User: The target is a bacterial YdhG-like domain-containing protein. What site does my minibinder face?

Target sequence: MNTVKPENVAEYIAGFPKETQLILEQIRTTISKTCPDAEEKISYGMPTFTHRGKVLVHFAAFKNHIGFYATPTGHEAFREEFSRYKTGKGSARFPLDEPMPLDLIDRIVKFRMK

Starting binder: SEEEERKENFSYLLYGGIYEYDKVVEDDNYTEESEREISEFSDIYVKEILERFGITLTKEEFLKLIKEF

Here is the predicted structure of the unmutated complex.
């Protein structure tokens, strides 16, 4: 790693192309509206939202997709909705050249808040 | 439960590893520097996993784990 690690989510977002910044802000805003009490921070180099000391989600921007990480239980609970995306056991990839699934993100955050 | 919390904390660490790995391999400009970057962060993550979770992994085992997760 040769780049300075961002100290907060705003700094993280500012490091990307403008089109990607808009998408990241949409995701950030969606999570904040869903869980107004959530705290945002950088964990493991990427935007992280926590609620009552527990992680809700991580997300990160890549060249061609958003990596979305909602834990194995979150991904299992929404398995059918994730089936159209490339997924791992606790991860999903949302292509940047497709509409971002903000409604799905909202529902996952609500699930994780319970 | 303590076990569920421990599994979630381990998952969060793995997400860090996935993020680092994917940044390198998505770069069209894969080089010797890329290989050094992977080795370097893998060393860090293997140490953290041992310290926090008492689990001994080789770098190879760690990389396999994050590629599947």
């Amino acid at each position: 790693m040769n780049t300075v690690k961002p100290e907060n989510v705003a700094e993280y977002i500012a490091g990307f192309p403008k089109e990607t910044q808009l998408i990241l802000e949409q995701i950030r805003t969606t999570i904040s509206k869903t869980c107004p009490d959530a705290e945002e921070k950088i964990s493991y180099g990427m935007p992280t939202f926590t609620h009552r000391g527990k992680v809700l989600v991580h997300f990160a921007a890549f060249k061609n997709h958003i990596g979305f990480y909602a834990t194995p239980t979150g991904h299992e609970a929404f398995r059918e909705e994730f089936s159209r995306y490339k997924t791992g056991k606790g991860s999903a990839r949302f292509p940047l050249d497709e509409p971002m699934p903000l409604d799905l993100i909202d529902r996952i955050v609500k699930f994780r808040m319970k | 439960s303590e076990e569920e919390e421990r599994k979630e904390n381990f998952s969060y660490l793995l997400y860090g590893g996935i993020y680092e790995y994917d940044k390198v391999v998505e770069d069209d400009n894969y080089t010797e520097e890329s290989e050094r970057e992977i080795s370097e962060f893998s060393d860090i993550y293997v140490k953290e996993i041992l310290e926090r979770f008492g689990i001994t992994l080789t770098k190879e085992e760690f990389l396999k784990l994050i590629k599947e997760f």

Advisor: The site spans strands, loops and nearby helices, mixing target aromatics such as Tyr44, Phe62 and Tyr69 with basic Lys63, Arg93 and Arg112. All structures and binding changes here are computed predictions, not observations.

User: Is E20R+K23R better, worse or the same as the starting binder?

Advisor: About the same, by prediction, so the start remains the running best. In the binder's first helix, position 20 has no lasting target contact as glutamate or arginine. Lys23 only grazes target Phe62, and Arg23 grazes that ring and neighbouring Ala61.

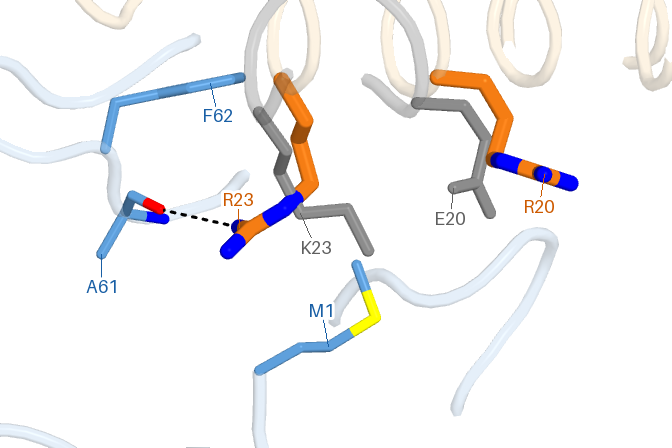
E20R+K23R near target Ala61 and Phe62, with old side chains gray, new ones orange and target residues blue. These views use one predicted model apiece and draw its polar contacts as dashes; the discussion ignores those that don't recur across predictions.

User: Tell me whether Y12S+Y45G affects binding.

Advisor: It seems to: predicted binding weakens. Binder Tyr12, in the first helix, rests on target Val55 and Thr71 and hydrogen-bonds to Arg112. Binder Tyr45, in the second, meets target Tyr44. Without both rings, the binder cannot be placed reliably, so its new contacts are unknown.

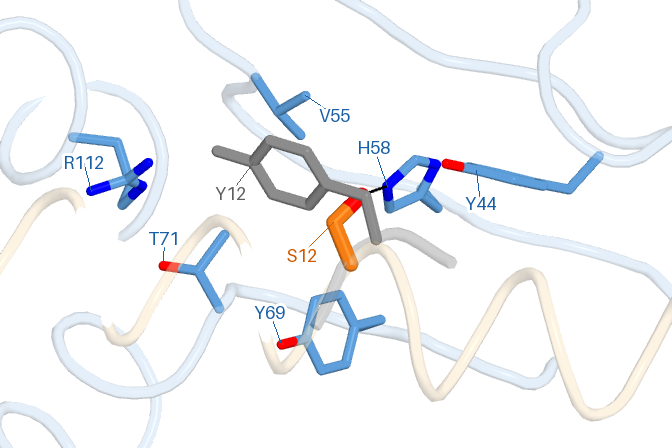
Y12S with target Val55, His58, Thr71 and Arg112.

User: Would Y12S+D22E tighten or loosen the grip?

Advisor: Tighten it greatly, the model predicts, making this the running best. Binder Ser12 trades the tyrosine's contacts for packing and a hydrogen bond with target His58. Along the same helix, Glu22 keeps aspartate's contact with target Phe62 and salt bridge to Arg93, while binder Glu26 gains packing against target Lys63. A smaller residue and a longer acid may seat the helix better, but the credit is shared.

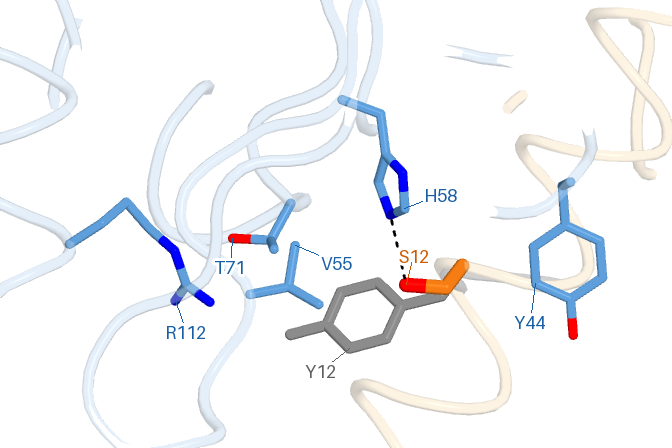
Y12S beside target Tyr44, Val55 and His58.

User: How does L13V+E26D compare with that running best?

Advisor: Predicted binding is worse. Both mutations shorten first-helix side chains. Val13 only brushes target Tyr44, where leucine nestled. Binder Asp26 keeps glutamate's packing and backbone hydrogen bond with target Lys63 but loses target Phe62. Reduced reach may outweigh a hydrogen bond gained between binder Glu48 and target Tyr44.

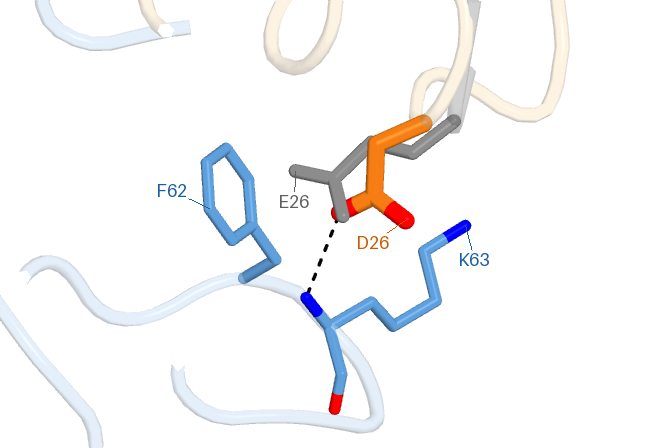
E26D beside target Phe62 and Lys63.

User: Does Y19M+D28N affect binding?

Advisor: Yes, modelled binding weakens sharply. Binder Tyr19, in the first helix, covers target Gly45, Met46, Ala60 and Phe62; methionine misses Gly45. In the following binder loop, neutral Asn28 forfeits Asp28's salt bridge to target Lys63. Binder Tyr45 also leaves target Tyr44, so lost packing and lost charge could both contribute.

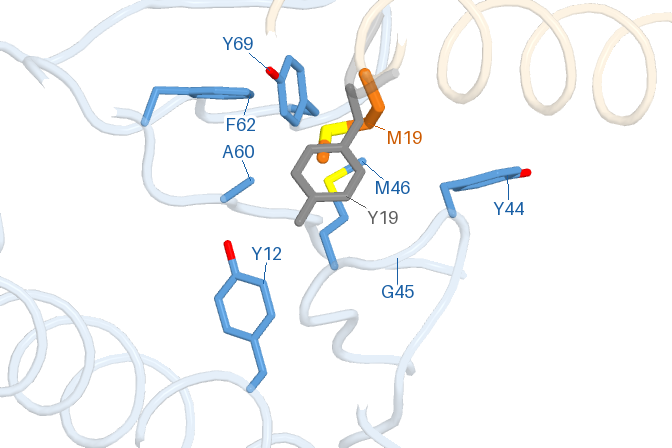
Y19M among target Gly45, Met46, Ala60 and Phe62.

User: Would S12Y+E22F tighten or loosen the hold?

Advisor: It is expected to loosen it greatly. Binder Tyr12 touches target Val55 and His58 but lacks serine's hydrogen bond. Binder Phe22 lies against target Phe62 and Arg93 but cannot replace glutamate's salt bridge, and binder Tyr45 loses target Tyr44. Bulk seems a poor substitute for these polar pairings.

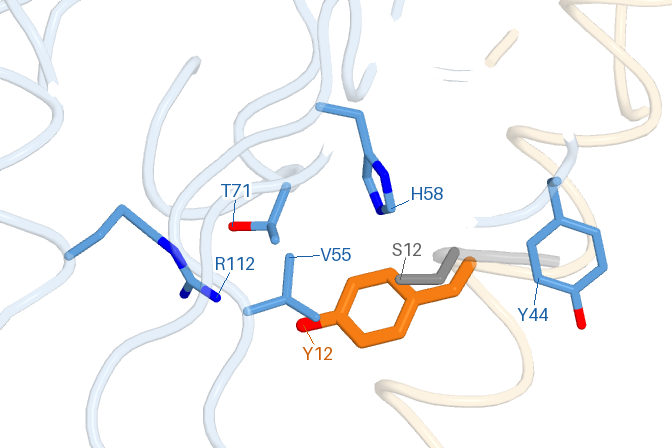
S12Y near target Val55 and His58.

User: Is E8Y+F69I better, worse or the same?

Advisor: Far worse in the prediction. Binder Glu8, in the first helix, normally forms a salt bridge with target Arg112. The binder's terminal Phe69 sits against target Pro72 and Lys89, its backbone hydrogen-bonding to target Lys89, Gly90 and Ser91. Replacing both leaves no trustworthy bound arrangement, and neither mutation can be singled out.

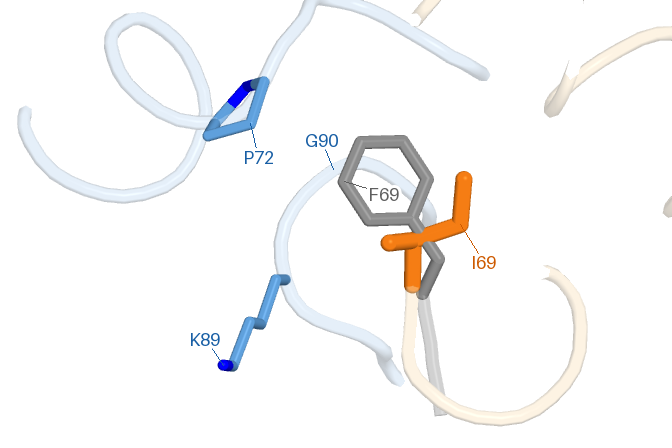
F69I with target Pro72, Lys89 and Gly90.

User: Tell me whether E8W+Y45L changes binding.

Advisor: It appears to: computed binding weakens. Binder Trp8 exchanges the salt bridge to target Arg112 for contact with target Val55. Binder Leu45 only skims target Tyr44, although binder Ser12 now reaches that ring. The new packing probably fails to repay the lost charge pair and aromatic contact.

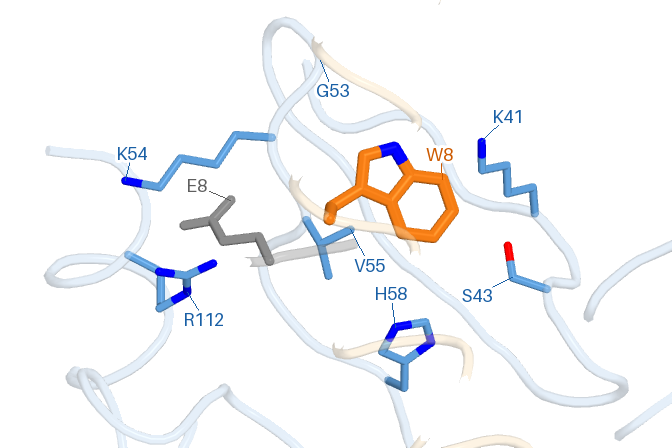
E8W near target Val55 and Arg112.

User: Would S12E+Y15F tighten or loosen the grip?

Advisor: Loosen it, by prediction. Binder Tyr15, in the first helix, lies against target His58, Tyr69, Thr71 and Gly90, hydrogen-bonding to the backbones of the last two. Phenylalanine lacks the hydroxyl, loses those bonds and shifts toward target Met46, Phe68 and Ser91. Binder Glu12 keeps the bond to target His58 while adding packing, and binder Ser11 gains a bond to target Tyr69, apparently without compensating.

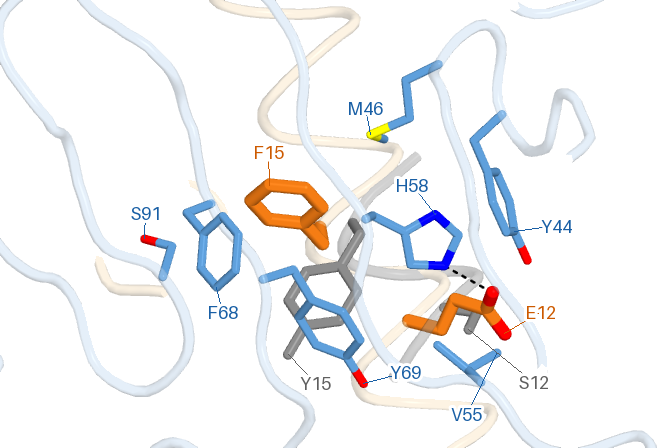
S12E+Y15F among target Tyr44, His58, Tyr69 and Ser91.

User: Is L13V+Y45F better, worse or the same?

Advisor: Better, the model says, and both mutations join the running best. Binder Phe45 preserves the packing against target Tyr44 without a hydroxyl, while binder Val13 touches that ring more lightly than leucine. Binder Glu48 gains a hydrogen bond to it, but does so with L13V+E26D too, so the contacts don't clearly explain the gain.

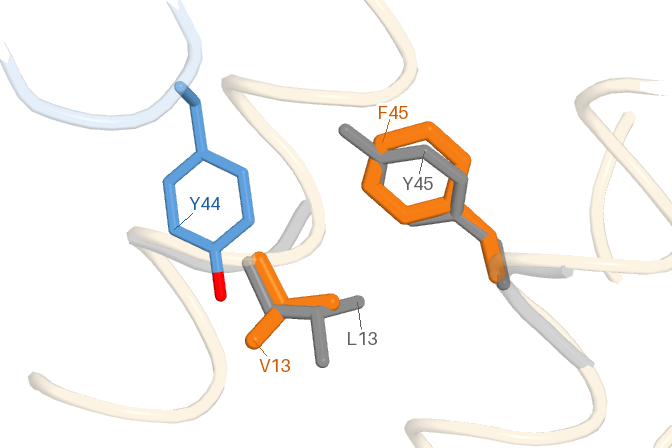
L13V+Y45F around target Tyr44.

User: Does N29G+F69Y affect binding?

Advisor: It seems to: predicted affinity falls. Binder loop position 29 makes no persistent contact either way. Binder Tyr69 keeps phenylalanine's backbone bonds but loses packing with target Gly90, and binder Asp28 loses its bridge to target Lys63. Glycine may loosen the loop, or the added hydroxyl may fit poorly.

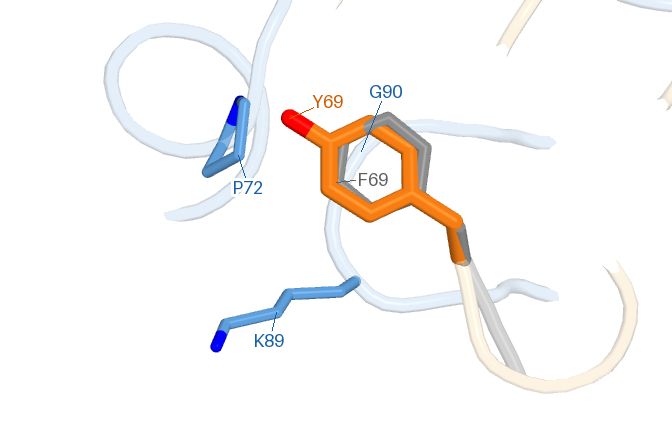
F69Y beside target Pro72, Lys89 and Gly90.

User: Would K23R+E37L tighten or loosen the hold?

Advisor: Neither, likely, in the model, so the running best stands. Binder position 23 swaps a faint touch on target Phe62 for a spot near the similarly charged target Lys5. In the binder's second helix, Leu37 drops glutamate's glancing contact with target Met1. Both changes look peripheral.

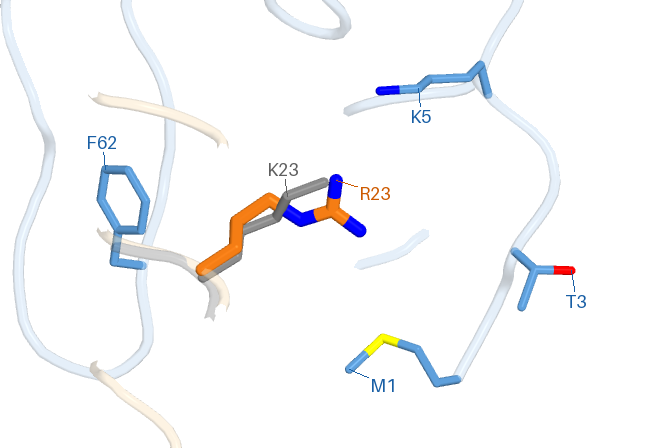
K23R near target Lys5 and Phe62.

User: How does E26D+F69Y compare with the running best?

Advisor: It is predicted to bind worse. Binder Asp26 again holds target Lys63 but falls short of target Phe62, and binder Tyr69 again loses packing with target Gly90. New contact between binder Glu8 and target Lys54 seems insufficient to offset these losses.

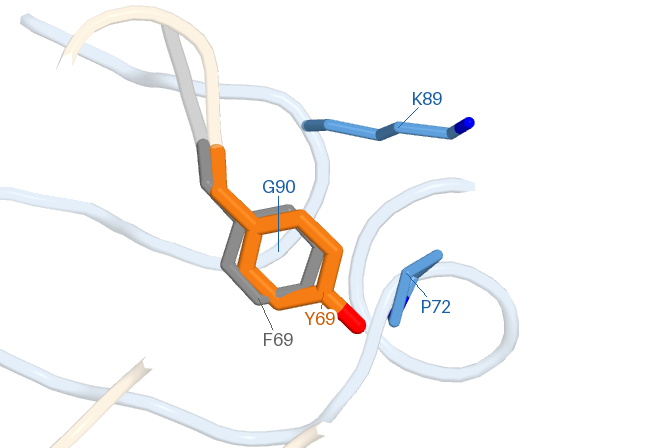
F69Y with target Pro72, Lys89 and Gly90.

User: Tell me whether Y15F+F69L affects binding.

Advisor: Modelled binding weakens greatly. Binder Phe15 retains only target Tyr69, losing the bonds to the target's Thr71 and Gly90 backbone. Binder Leu69 keeps packing with target Lys89 and a bond to Ser91, but loses target Pro72, Gly90 and the backbone-to-backbone pairing. The terminal ring may help align that pairing.

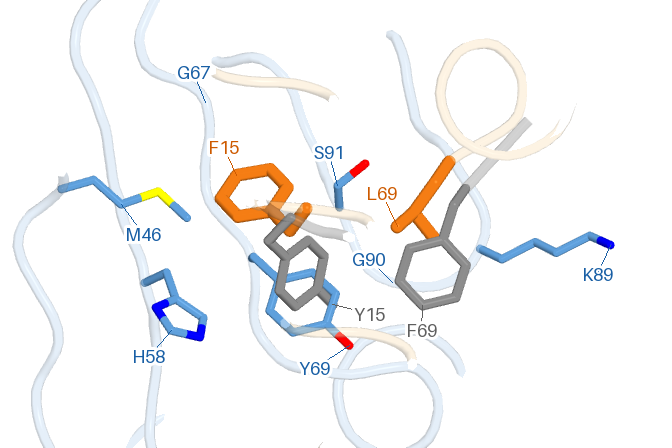
Y15F+F69L among target Tyr69, Lys89, Gly90 and Ser91.

User: Would Y19K+F69S tighten or loosen the grip?

Advisor: Loosen it severely, by prediction, with no dependable placement of the binder. Lysine brings charge where binder Tyr19 covers the largely nonpolar patch around target Met46, and serine removes the ring against target Pro72. Both plausibly cost hydrophobic burial.

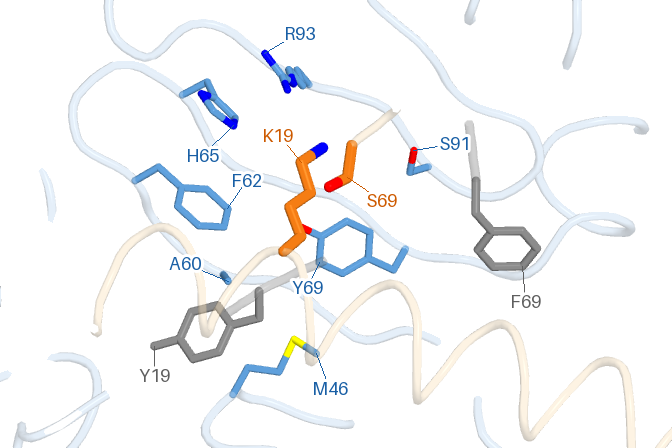
Y19K+F69S laid onto the earlier design's pose, near target Met46, Ala60, Phe62 and Ser91.

User: Is Y15N+Y19A better, worse or the same?

Advisor: Far worse, as computed. Binder Asn15 still touches target Tyr69 and bonds to the Gly90 backbone, but loses target His58 and Thr71. Binder Ala19 reaches only target Met46. These small residues probably leave much of the central surface uncovered.

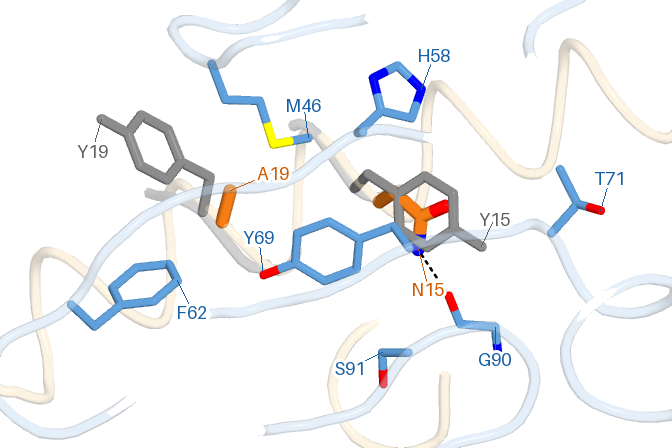
Y15N+Y19A among target Met46, His58, Tyr69 and Gly90.

User: Does K23M+D28W change binding?

Advisor: Yes, predicted affinity drops steeply. Binder Met23 settles against target Phe62, which lysine only grazed, but binder Trp28 loses the bridge to target Lys63 and finds no stable partner. Hydrogen bonds from binder Tyr15 to target Gly90 and binder Glu26 to target Lys63 also disappear, suggesting a wider disturbance.

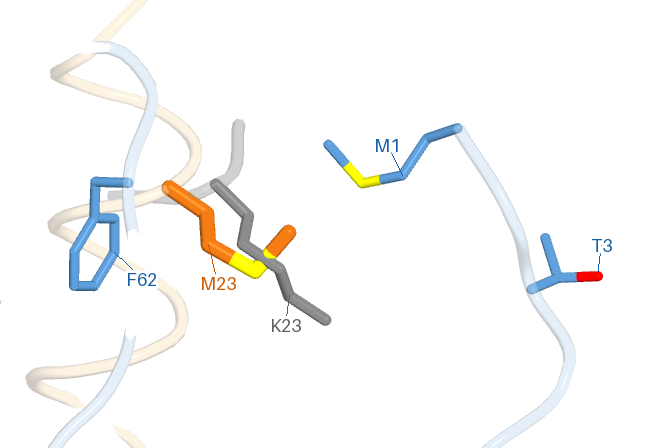
K23M near target Met1, Thr3 and Phe62.

User: Would E8Y+K23N tighten or loosen the hold?

Advisor: The model has it loosening greatly. Binder Tyr8 meets target Lys54 and Arg112, with a hydrogen bond replacing the salt bridge, and binder Asn23 gains packing on target Phe62. Binder Glu26 adds a bond to target His65 but loses packing with Lys63, while binder Phe69 loses packing with target Lys89 and Gly90. The missing charge may matter, though this round doesn't isolate it.

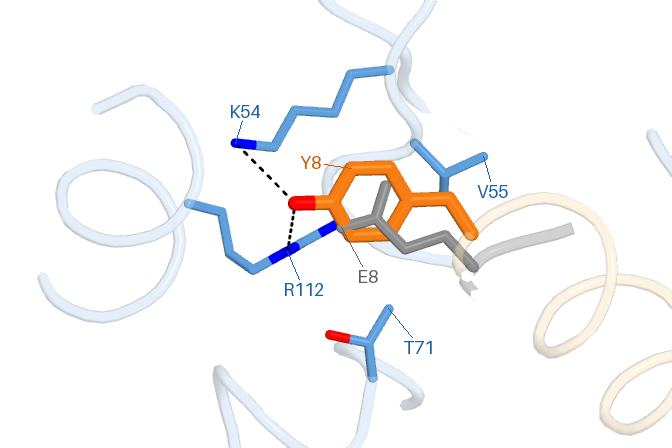
E8Y beside target Lys54 and Arg112.

User: Is D28I+F69Y better, worse or the same?

Advisor: Far worse for predicted binding. Binder Ile28 merely brushes target Lys63, where aspartate formed a salt bridge. Binder Tyr69 keeps phenylalanine's contacts this time, which points toward the lost charge without clearing the tyrosine.

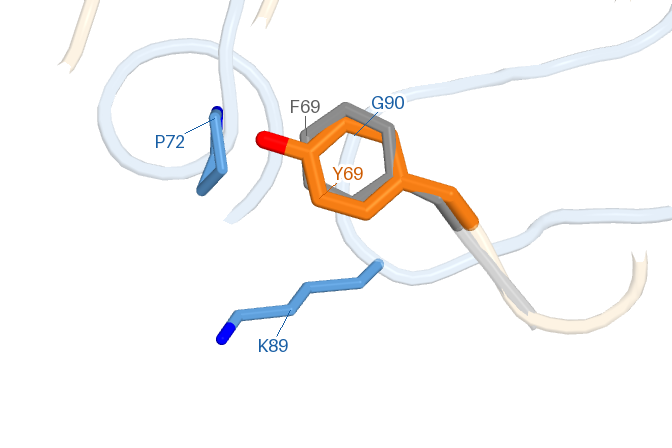
F69Y near target Pro72, Lys89 and Gly90.

User: Which design is best overall?

Advisor: The one carrying Y12S+L13V+D22E+Y45F, which is predicted to bind far better than the start, with a confidently modelled interface.

Final binder: SEEEERKENFSSVLYGGIYEYEKVVEDDNYTEESEREISEFSDIFVKEILERFGITLTKEEFLKLIKEF

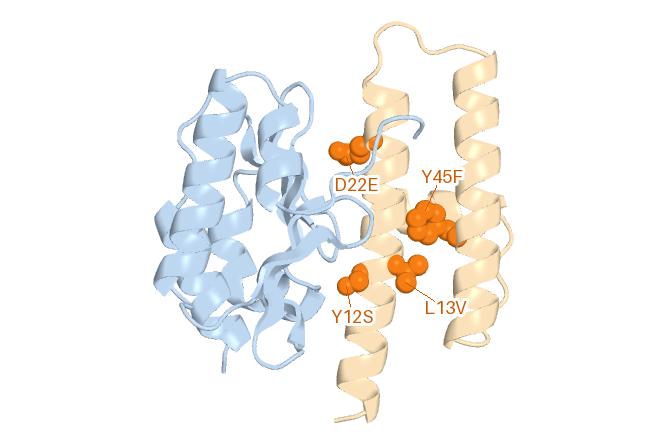
The final complex, target pale blue and binder pale orange, with the Y12S+L13V+D22E+Y45F side chains as orange spheres.

User: What does this target want from a binder?

Advisor: The predictions favor aromatic anchors flanked by acids, though paired mutations make each position's role an inference. Binder Tyr15 offers a ring and a hydroxyl for the target backbone at Thr71 and Gly90. Binder Tyr19 covers the patch around target Met46, and binder Phe69 rests on target Pro72 while pairing with the target backbone from Lys89 to Ser91.

Binder Glu8, Glu22 and Asp28 complement target Arg112, Arg93 and Lys63, respectively, and binder Glu26 is long enough to span target Phe62 and Lys63. Small, polar Ser12 on the binder appears to suit target His58. Target Tyr44 is best served by a ring at binder position 45, ideally phenylalanine alongside Val13, with hydrogen bonds from binder Glu48 and Arg52.

The predictions argue against shrinking the aromatic anchors, neutralizing the salt-bridging acids, shortening binder Glu26, removing binder Tyr15's hydroxyl or adding one to binder Phe69. They favor keeping a well-placed charge pair or hydrogen bond over trading it for extra packing.